A nanobody against the peroxide stress protein YaaA

The starting design is a nanobody (VHH) that lies across a helical patch and an adjoining loop of YaaA from Acinetobacter baumannii. The structures and outcomes described here are computed, and experiments might show different effects on binding.

Target sequence: YSSNMYGDEIYLCNKADEYYKSVNEKKIKAEIVKPVFLDQKNGKYKVISFYAKKARGLMARFIIENQLNKAEDIKAFNTEGYYFDADNSSAKELVFKRDEQ

Starting design: QVQLVESGGGLVQAGDSLRLACAASGISSSLLAMGWFRQAPGKEREYIARIFWNSGSTYYADSVKGRYTISRDNAKNTAYLQMNSLKPEDTANYYCAAVEAGRRGGSGYRYHYWGQGTQVTVSS

Backbone model:
Amino acid sequence: YSSNMYGDEIYLCNKADEYYKSVNEKKIKAEIVKPVFLDQKNGKYKVISFYAKKARGLMARFIIENQLNKAEDIKAFNTEGYYFDADNSSAKELVFKRDEQ
Amino acid sequence: QVQLVESGGGLVQAGDSLRLACAASGISSSLLAMGWFRQAPGKEREYIARIFWNSGSTYYADSVKGRYTISRDNAKNTAYLQMNSLKPEDTANYYCAAVEAGRRGGSGYRYHYWGQGTQVTVSS
């Protein structure tokens, strides 16, 4: 029941998930959030598939190494020059940007 | 421009407790996390504890789990490390570090700011 990244979504698994899992046989779903990775090219931020795939791997490592289980803590991710963009994020979609070199 | 100042280190005997503090100033954005590291002479720096600033979620290395407690006071931008049941092996220079919102990381995960350290010496 560790939080982890599956595809392009993060499944947040906290200690309450085990309680819900055993309640009535049913419903047990981790909170799901989607990190979006934007890279700057020619002054504009956009998804670049190659970089976003690598960033998802970096995010997965961050989640595992820090045993993350809350969406708010995902905002601290800053590997490889990325940083959280609060203005363009929502509760379910966390946007990270990286500036051009 | 962010400065981290550690305090509370000193010389104590095995079994004693100490409380370290790390005060942050000069913050232009919000803090996202603070961590504590230690380094004994001739050894690599060890990551020992971290607190995420908004949620309060904590992490501890196995070497200190159960004996150390990290906490924070959001209003004072200060983290604390309560160290109980100290052993001679805990002797080290203790550093705090911080992650600020809107600041880039490096090639790995990055704490953007570091204190100068406070010495803890535990005699038997």
């Amino acid at each position: 029941y560790s939080s982890n990244m599956y595809g392009d979504e993060i499944y947040l698994c906290n200690k309450a998930d085990e309680y819900y899992k055993s309640v009535n046989e049913k419903k047990i779903k981790a909170e799901i959030v989607k990190p979006v990775f934007l890279d700057q090219k020619n002054g504009k931020y956009k998804v670049i598939s190659f970089y976003a795939k690598k960033a998802r791997g970096l995010m997965a490592r961050f989640i595992i190494e820090n045993q993350l289980n809350k969406a708010e803590d995902i905002k601290a991710f800053n590997t490889e020059g990325y940083y959280f963009d609060a203005d363009n994020s929502s509760a379910k979609e966390l946007v990270f940007k990286r500036d051009e070199q | 421009q962010v400065q981290l100042v550690e305090s509370g280190g000193g010389l104590v005997q095995a079994g004693d407790s100490l409380r370290l503090a790390c005060a942050a100033s000069g913050i232009s954005s919000s803090l996202l996390a603070m961590g504590w590291f230690r380094q004994a002479p001739g050894k690599e720096r060890e990551y020992i504890a971290r607190i995420f600033w908004n949620s309060g979620s904590t992490y501890y290395a196995d070497s200190v789990k159960g004996r150390y407690t990290i906490s924070r006071d959001n209003a004072k931008n200060t983290a604390y490390l309560q160290m109980n049941s100290l052993k001679p092996e805990d002797t080290a220079n203790y550093y705090c570090a911080a992650v600020e919102a809107g600041r880039r990381g490096g090639s790995g995960y990055r704490y953007h700011y570091w204190g100068q350290g406070t010495q803890v010496t535990v005699s038997s």

Residues are numbered sequentially along each chain, not by an antibody scheme. Target residues are always marked as such, and all others belong to the binder.

Leu32 of CDR1 rests on target Ala76. In CDR2, Phe52 lies against target Leu68, Asp73 and Ala76, while Arg50, Asn54, Ser55 and Ser57 supply hydrogen bonds to target Asn66, Glu72 and Asp73. CDR3 follows the target loop, with Gly105 and Gly106 pairing backbone to backbone with target Asn78 and Glu80. Arg104 forms a salt bridge with target Asp99, and Tyr109 nestles among target Phe62, Ala76, Phe77 and Asn78. Each variant is made from, and compared with, the best design so far.

1. Histidine in place of Ser107 and glutamine in place of Tyr109, both in CDR3, give a predicted loss. Ser107 only grazes the target, whereas Tyr109 provides broad packing and a hydrogen bond to the backbone of target Ala76. The variant cannot be placed reliably, but removal of the ring is the likelier cause.

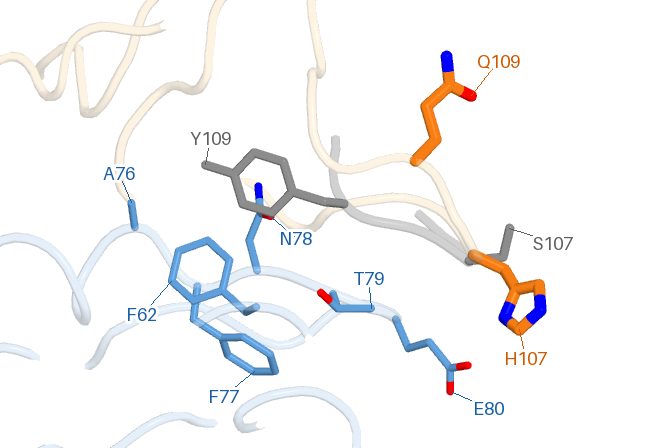
Gln109 and His107 near target Phe62, Ala76, Phe77 and Glu80, with old side chains gray, new ones orange and target residues blue. Throughout, dashed lines are the polar contacts of just the one model drawn; the description keeps to bonds found in a majority of the models.

2. With tyrosine in place of both Asn54 in CDR2 and His112 in CDR3, the variant is predicted to bind worse. The original residues hydrogen-bond to target Glu72 and Asn78, respectively. Larger rings may fit these polar sites poorly, though no dependable binding mode emerges to show it.

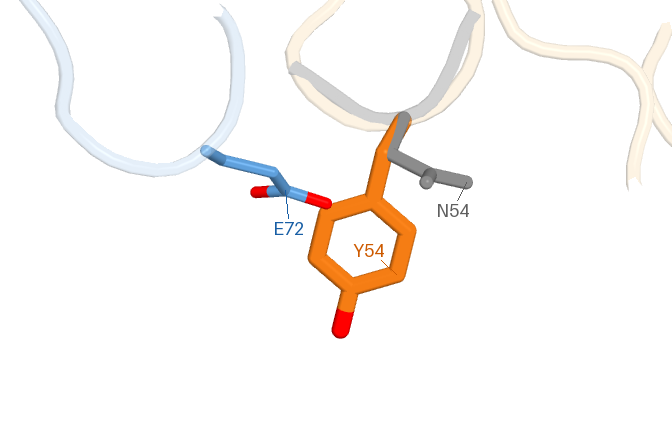
Tyr54 near target Glu72, with the variant laid onto the earlier design's pose.

3. Glycine in place of Arg103 and lysine in place of Gly106 are predicted to weaken binding. Arg103 makes only glancing contact, but Gly106 pairs with the backbone of target Glu80, where a side chain might distort CDR3. The variant's position on the target remains uncertain.

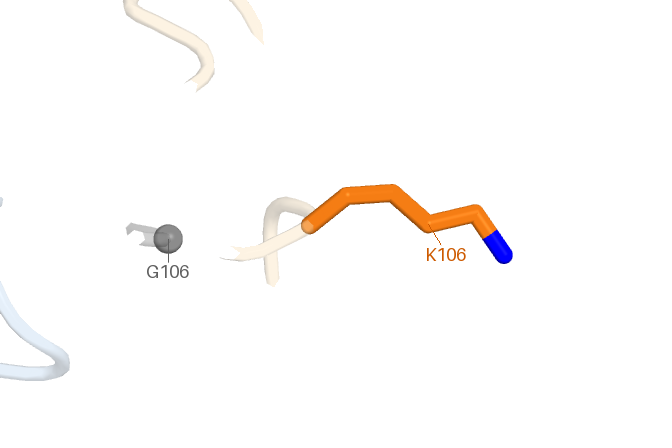
Lys106, with the variant laid onto the earlier design's pose and no target residue close enough to draw.

4. Alanine in place of Leu32 and valine in place of Ser107 bring a large predicted gain. Alanine still meets target Ala76, and Val107 turns a marginal contact into a backbone hydrogen bond with target Glu80. Less bulk in CDR1 may allow a closer approach, and branched valine may steady CDR3, but their contributions cannot be separated. Both replacements are kept.

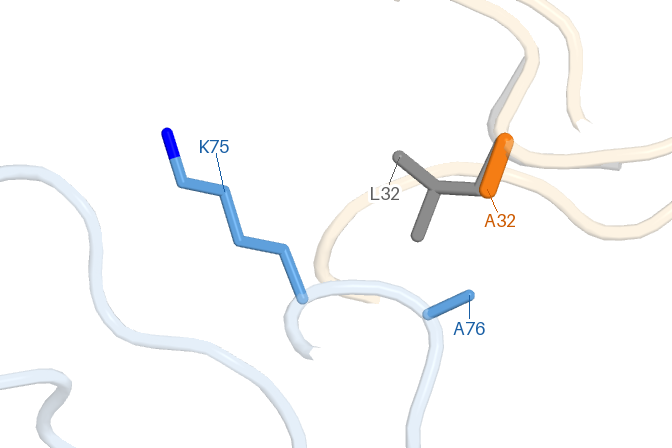
Alanine in place of Leu32, beside target Lys75 and Ala76.

5. Leucine in place of Ala101, with proline in place of Arg104, is expected to enhance affinity. Leucine reaches target Lys75, with which alanine makes no lasting contact. Proline preserves the packing on target Gly81 and Tyr83 and may stiffen CDR3. By this stage Arg104 already lacks its salt bridge, so none is sacrificed. This variant becomes the best design so far.

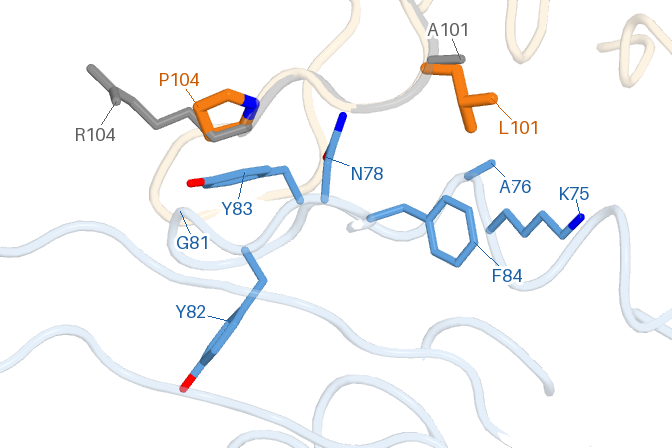
Pro104 and Leu101 near target Lys75, Gly81, Tyr83 and Phe84.

6. A large predicted loss follows from methionine in place of Pro104 and asparagine in place of Tyr109. Methionine keeps proline's partners, but asparagine makes none of tyrosine's contacts. Backbone bonds from Gly106 and Val107 to the target loop also vanish, and new contacts with target Asn78 apparently do not compensate.

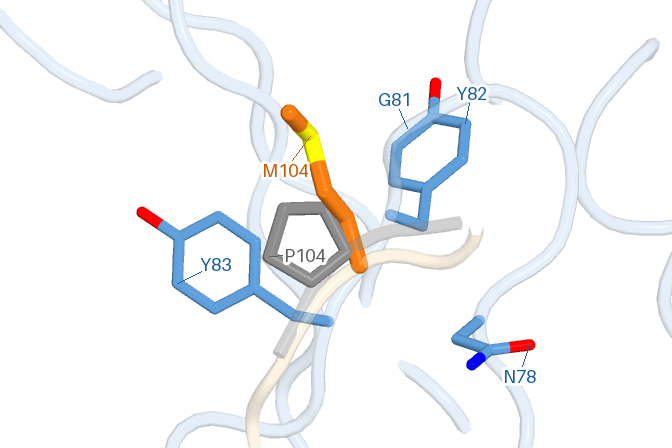
Methionine in place of Pro104, near target Gly81 and Tyr83.

7. Tryptophan in place of Phe52 and serine in place of Gly105 are predicted to weaken binding greatly. Both add contacts: tryptophan extends to target Phe62 and Asn66, and serine bonds further with target Asn78 and Gly81. Yet Arg50, Ser57 and Gly106 lose hydrogen bonds, suggesting that the added bulk displaces its neighbors.

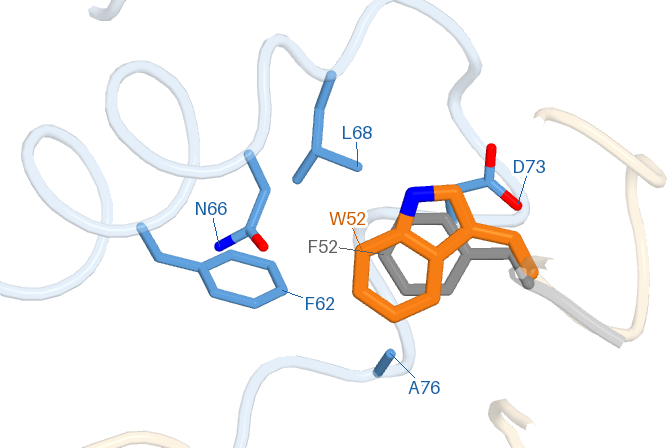
Tryptophan in place of Phe52, among target Phe62, Asn66, Leu68, Asp73 and Ala76.

8. The variant with methionine in place of Phe52 and leucine in place of Gly105 is predicted to bind far worse. Methionine misses target Ala76, and leucine trades glycine's backbone bond with target Asn78 for simple packing. Gly106 and Val107 also lose their backbone pairing, as though CDR3 were pushed out of alignment.

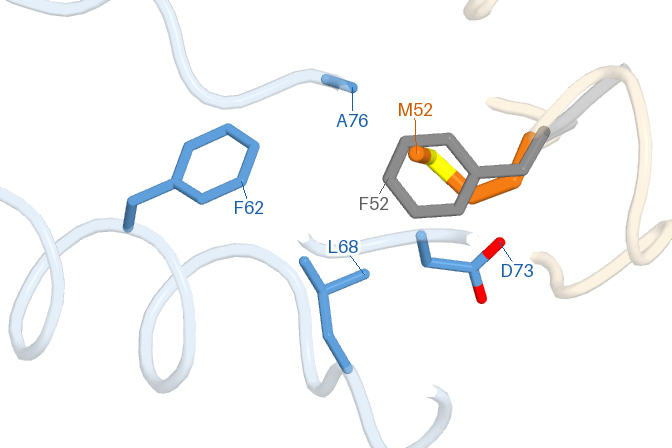
Methionine in place of Phe52, near target Leu68, Asp73 and Ala76.

9. Serine in place of Asn54, lysine in place of Arg103 and aspartate in place of Gly108 are predicted to strengthen binding. Serine retains the hydrogen bond to target Glu72 and also packs against it, while Phe52 now reaches target Phe62 and Asn66. Positions 103 and 108 remain peripheral. A snugger CDR2 is a plausible explanation, although no replacement is tested alone. All three carry forward.

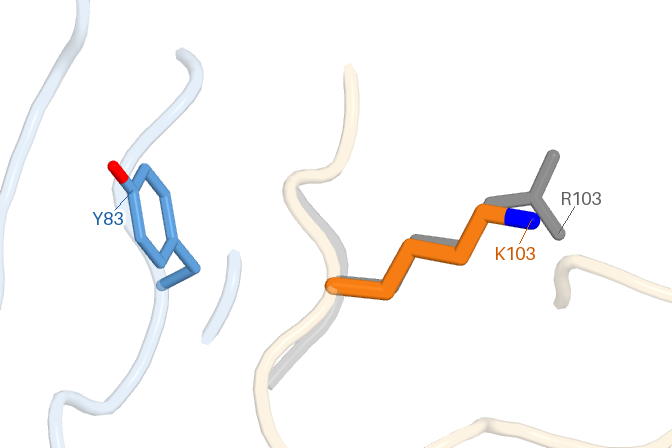
Lysine in place of Arg103, beside target Tyr83.

10. Lysine in place of Ser54, asparagine in place of Ser55 and methionine in place of Gly102 are expected to reduce affinity sharply. The serines hydrogen-bond to target Glu72 and Asp73, while Gly102 merely brushes target Tyr83 and Phe84. Lysine might seem suited to the acidic patch, but the variant finds no convincing placement, perhaps because space there is tight.

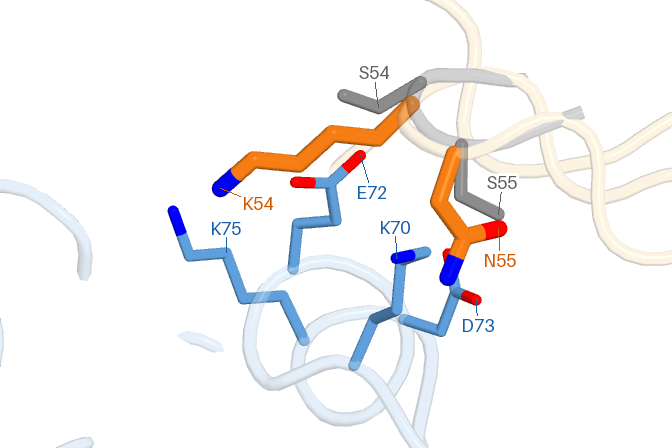
Asn55 and Lys54 near target Glu72 and Asp73, with the variant laid onto the earlier design's pose.

11. Tyrosine in place of Pro104, methionine in place of Gly105 and serine in place of Asp108 produce a large predicted loss. Tyrosine gains a hydrogen bond to target Gln101 but leaves target Gly81, and serine has no stable contact. Backbone bonds from positions 105 and 106 to target Asn78 and Glu80 disappear, and Tyr109 loosens, again suggesting a disturbed CDR3.

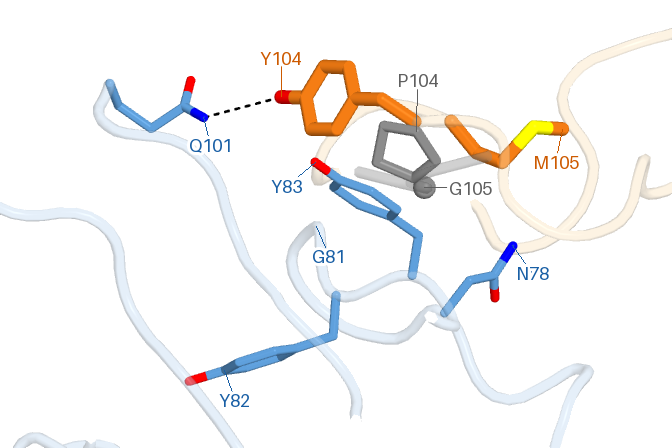
Tyr104 and Met105 near target Asn78, Gly81, Tyr83 and Gln101.

12. With isoleucine in place of Leu101 and glutamate in place of Asp108, the variant is predicted to bind worse. Leucine now spans target Lys75 and Phe84, whereas isoleucine, branching nearer the backbone, touches only the latter. Either acid at 108 just skims target Thr79, so the lost packing is the more evident explanation.

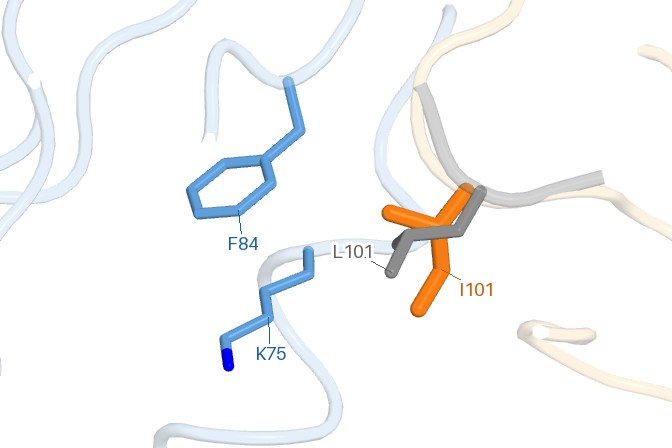
Isoleucine in place of Leu101, near target Lys75 and Phe84.

13. Serine in place of Ala32 and valine in place of Phe52 are predicted to weaken binding markedly. Serine scarcely meets target Ala76, and valine, much smaller than phenylalanine, retains only target Asp73. Ser55 and Tyr109 lose contacts too. A new hydrogen bond from Tyr59 to target Asp73 seems a poor exchange for the aromatic packing.

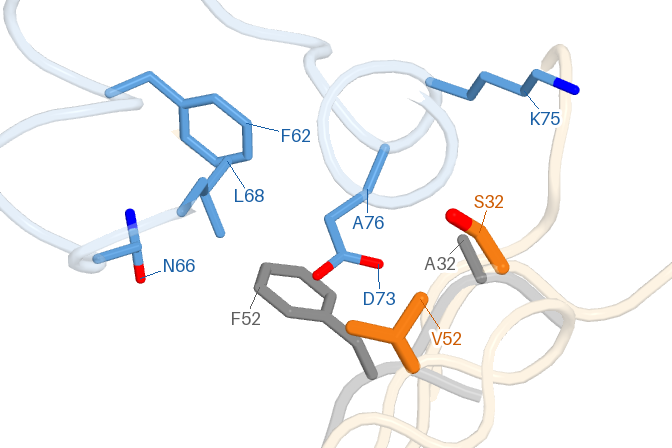
Val52 and Ser32 near target Phe62, Leu68, Asp73 and Ala76.

14. Isoleucine in place of Val99 and proline in place of Arg110, both in CDR3, give a predicted loss. Their own contacts explain little: position 99 stays marginal, and position 110 keeps its backbone bond to target Asn78. The effect may be indirect, since Tyr109 loses its contact with target Phe62 and its bond to target Ala76, and Gly106 its bond to target Gly81.

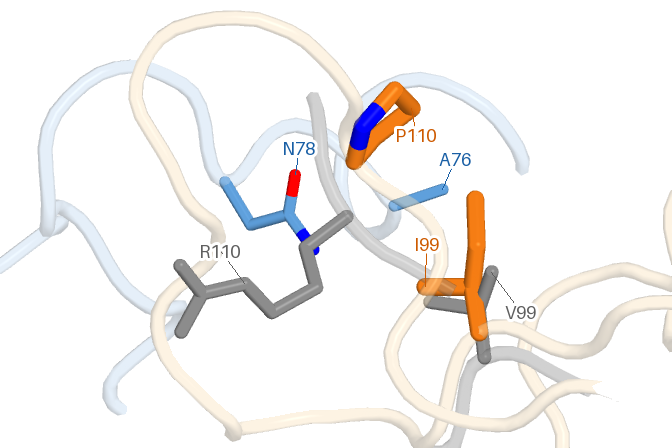
Ile99 and Pro110 near target Ala76 and Asn78.

15. Threonine in place of Ala32, together with glycine in place of Arg50, is expected to reduce affinity greatly. Threonine still rests on target Ala76, but glycine cannot supply arginine's hydrogen bond to target Asn66. Leu101, Gly106 and Tyr109 also shed contacts, a shift that either replacement could cause.

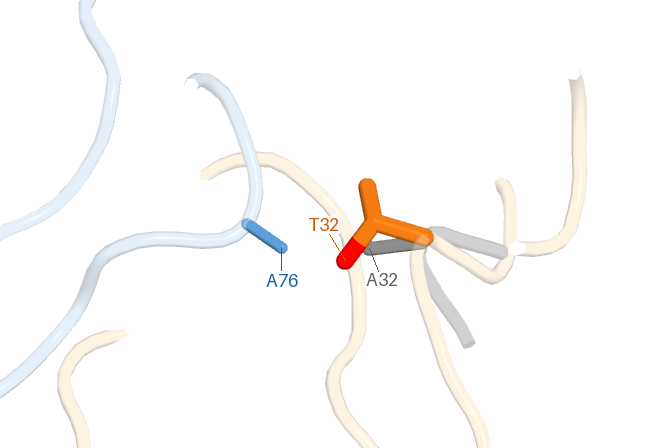
Threonine in place of Ala32, beside target Ala76.

16. Carrying tyrosine in place of Ser55 and glutamine in place of Gly105, the variant is predicted to bind much worse. Tyrosine leans on target Lys70 and bonds through its backbone to target Asp73, but abandons target Glu72. Backbone pairing of positions 105 and 106 with the target loop is lost, so both sites may be too confined for these side chains.

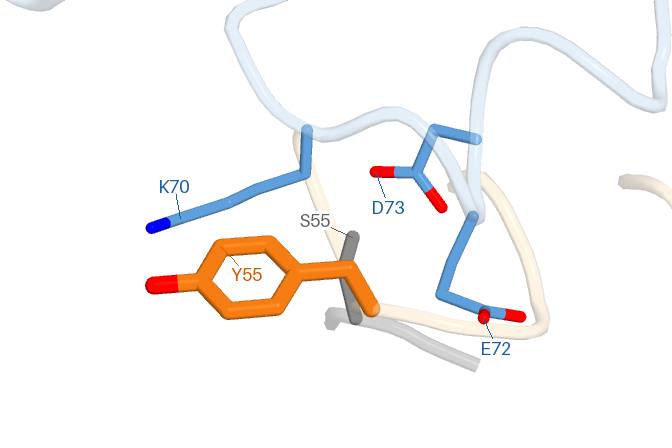
Tyrosine in place of Ser55, near target Lys70, Glu72 and Asp73.

17. Serine in place of Ala32 and asparagine in place of Ser55 lead to a large predicted loss. The replacements put a hydroxyl beside nonpolar target Ala76 and enlarge the residue that bonds to target Glu72 and Asp73. Either could be unfavorable, but the modelled complex is too uncertain to tell.

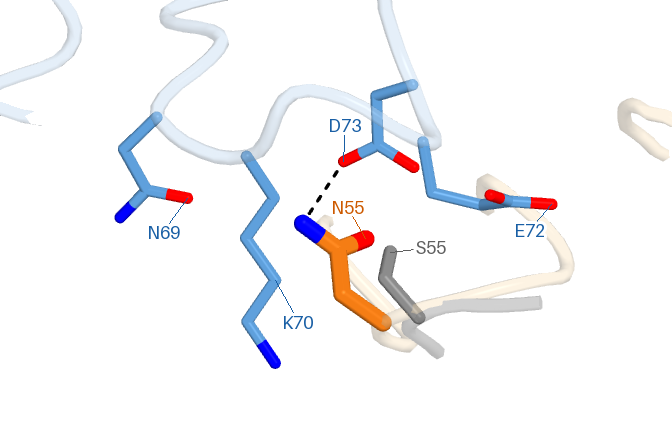
Asn55 near target Glu72 and Asp73, with the variant laid onto the earlier design's pose.

The best design overall is variant 9, which differs from the start by Ala32, Ser54, Leu101, Lys103, Pro104, Val107 and Asp108. It is predicted to bind far better than the starting design, and its interface is modelled with confidence.

Final design: QVQLVESGGGLVQAGDSLRLACAASGISSSLAAMGWFRQAPGKEREYIARIFWSSGSTYYADSVKGRYTISRDNAKNTAYLQMNSLKPEDTANYYCAAVELGKPGGVDYRYHYWGQGTQVTVSS

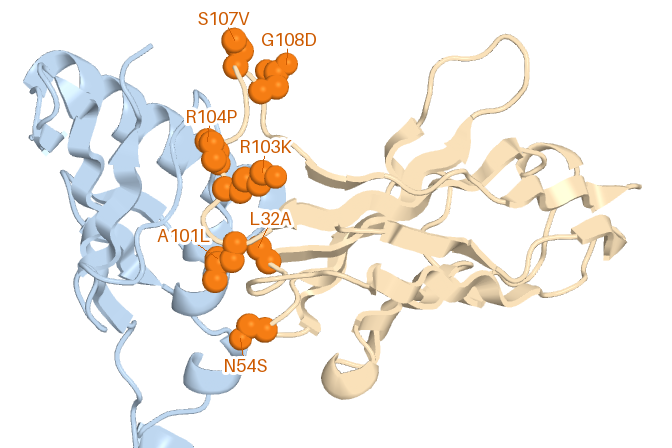
The whole final complex, with the target pale blue, the binder pale orange and side chains that differ from the start as orange spheres.

On the helical patch of this target, the predictions favor phenylalanine at 52 and tyrosine at 109, both packing around target Phe62 and Ala76, with small, nonpolar alanine at 32. They favor serines at 54 and 55 against target Glu72 and Asp73, and arginine at 50 reaching target Asn66. Along the target loop, they favor glycines at 105 and 106 for backbone pairing with target Asn78, Glu80 and Gly81, flanked by proline at 104 and valine at 107. Leucine at 101 suits the span between target Lys75 and Phe84.

Because replacements are always tested in combination, these preferences are inferences. The predictions argue against removing either aromatic ring, enlarging the serines, adding side chains to the paired glycines, or seeking extra contacts at the cost of the backbone hydrogen bonds.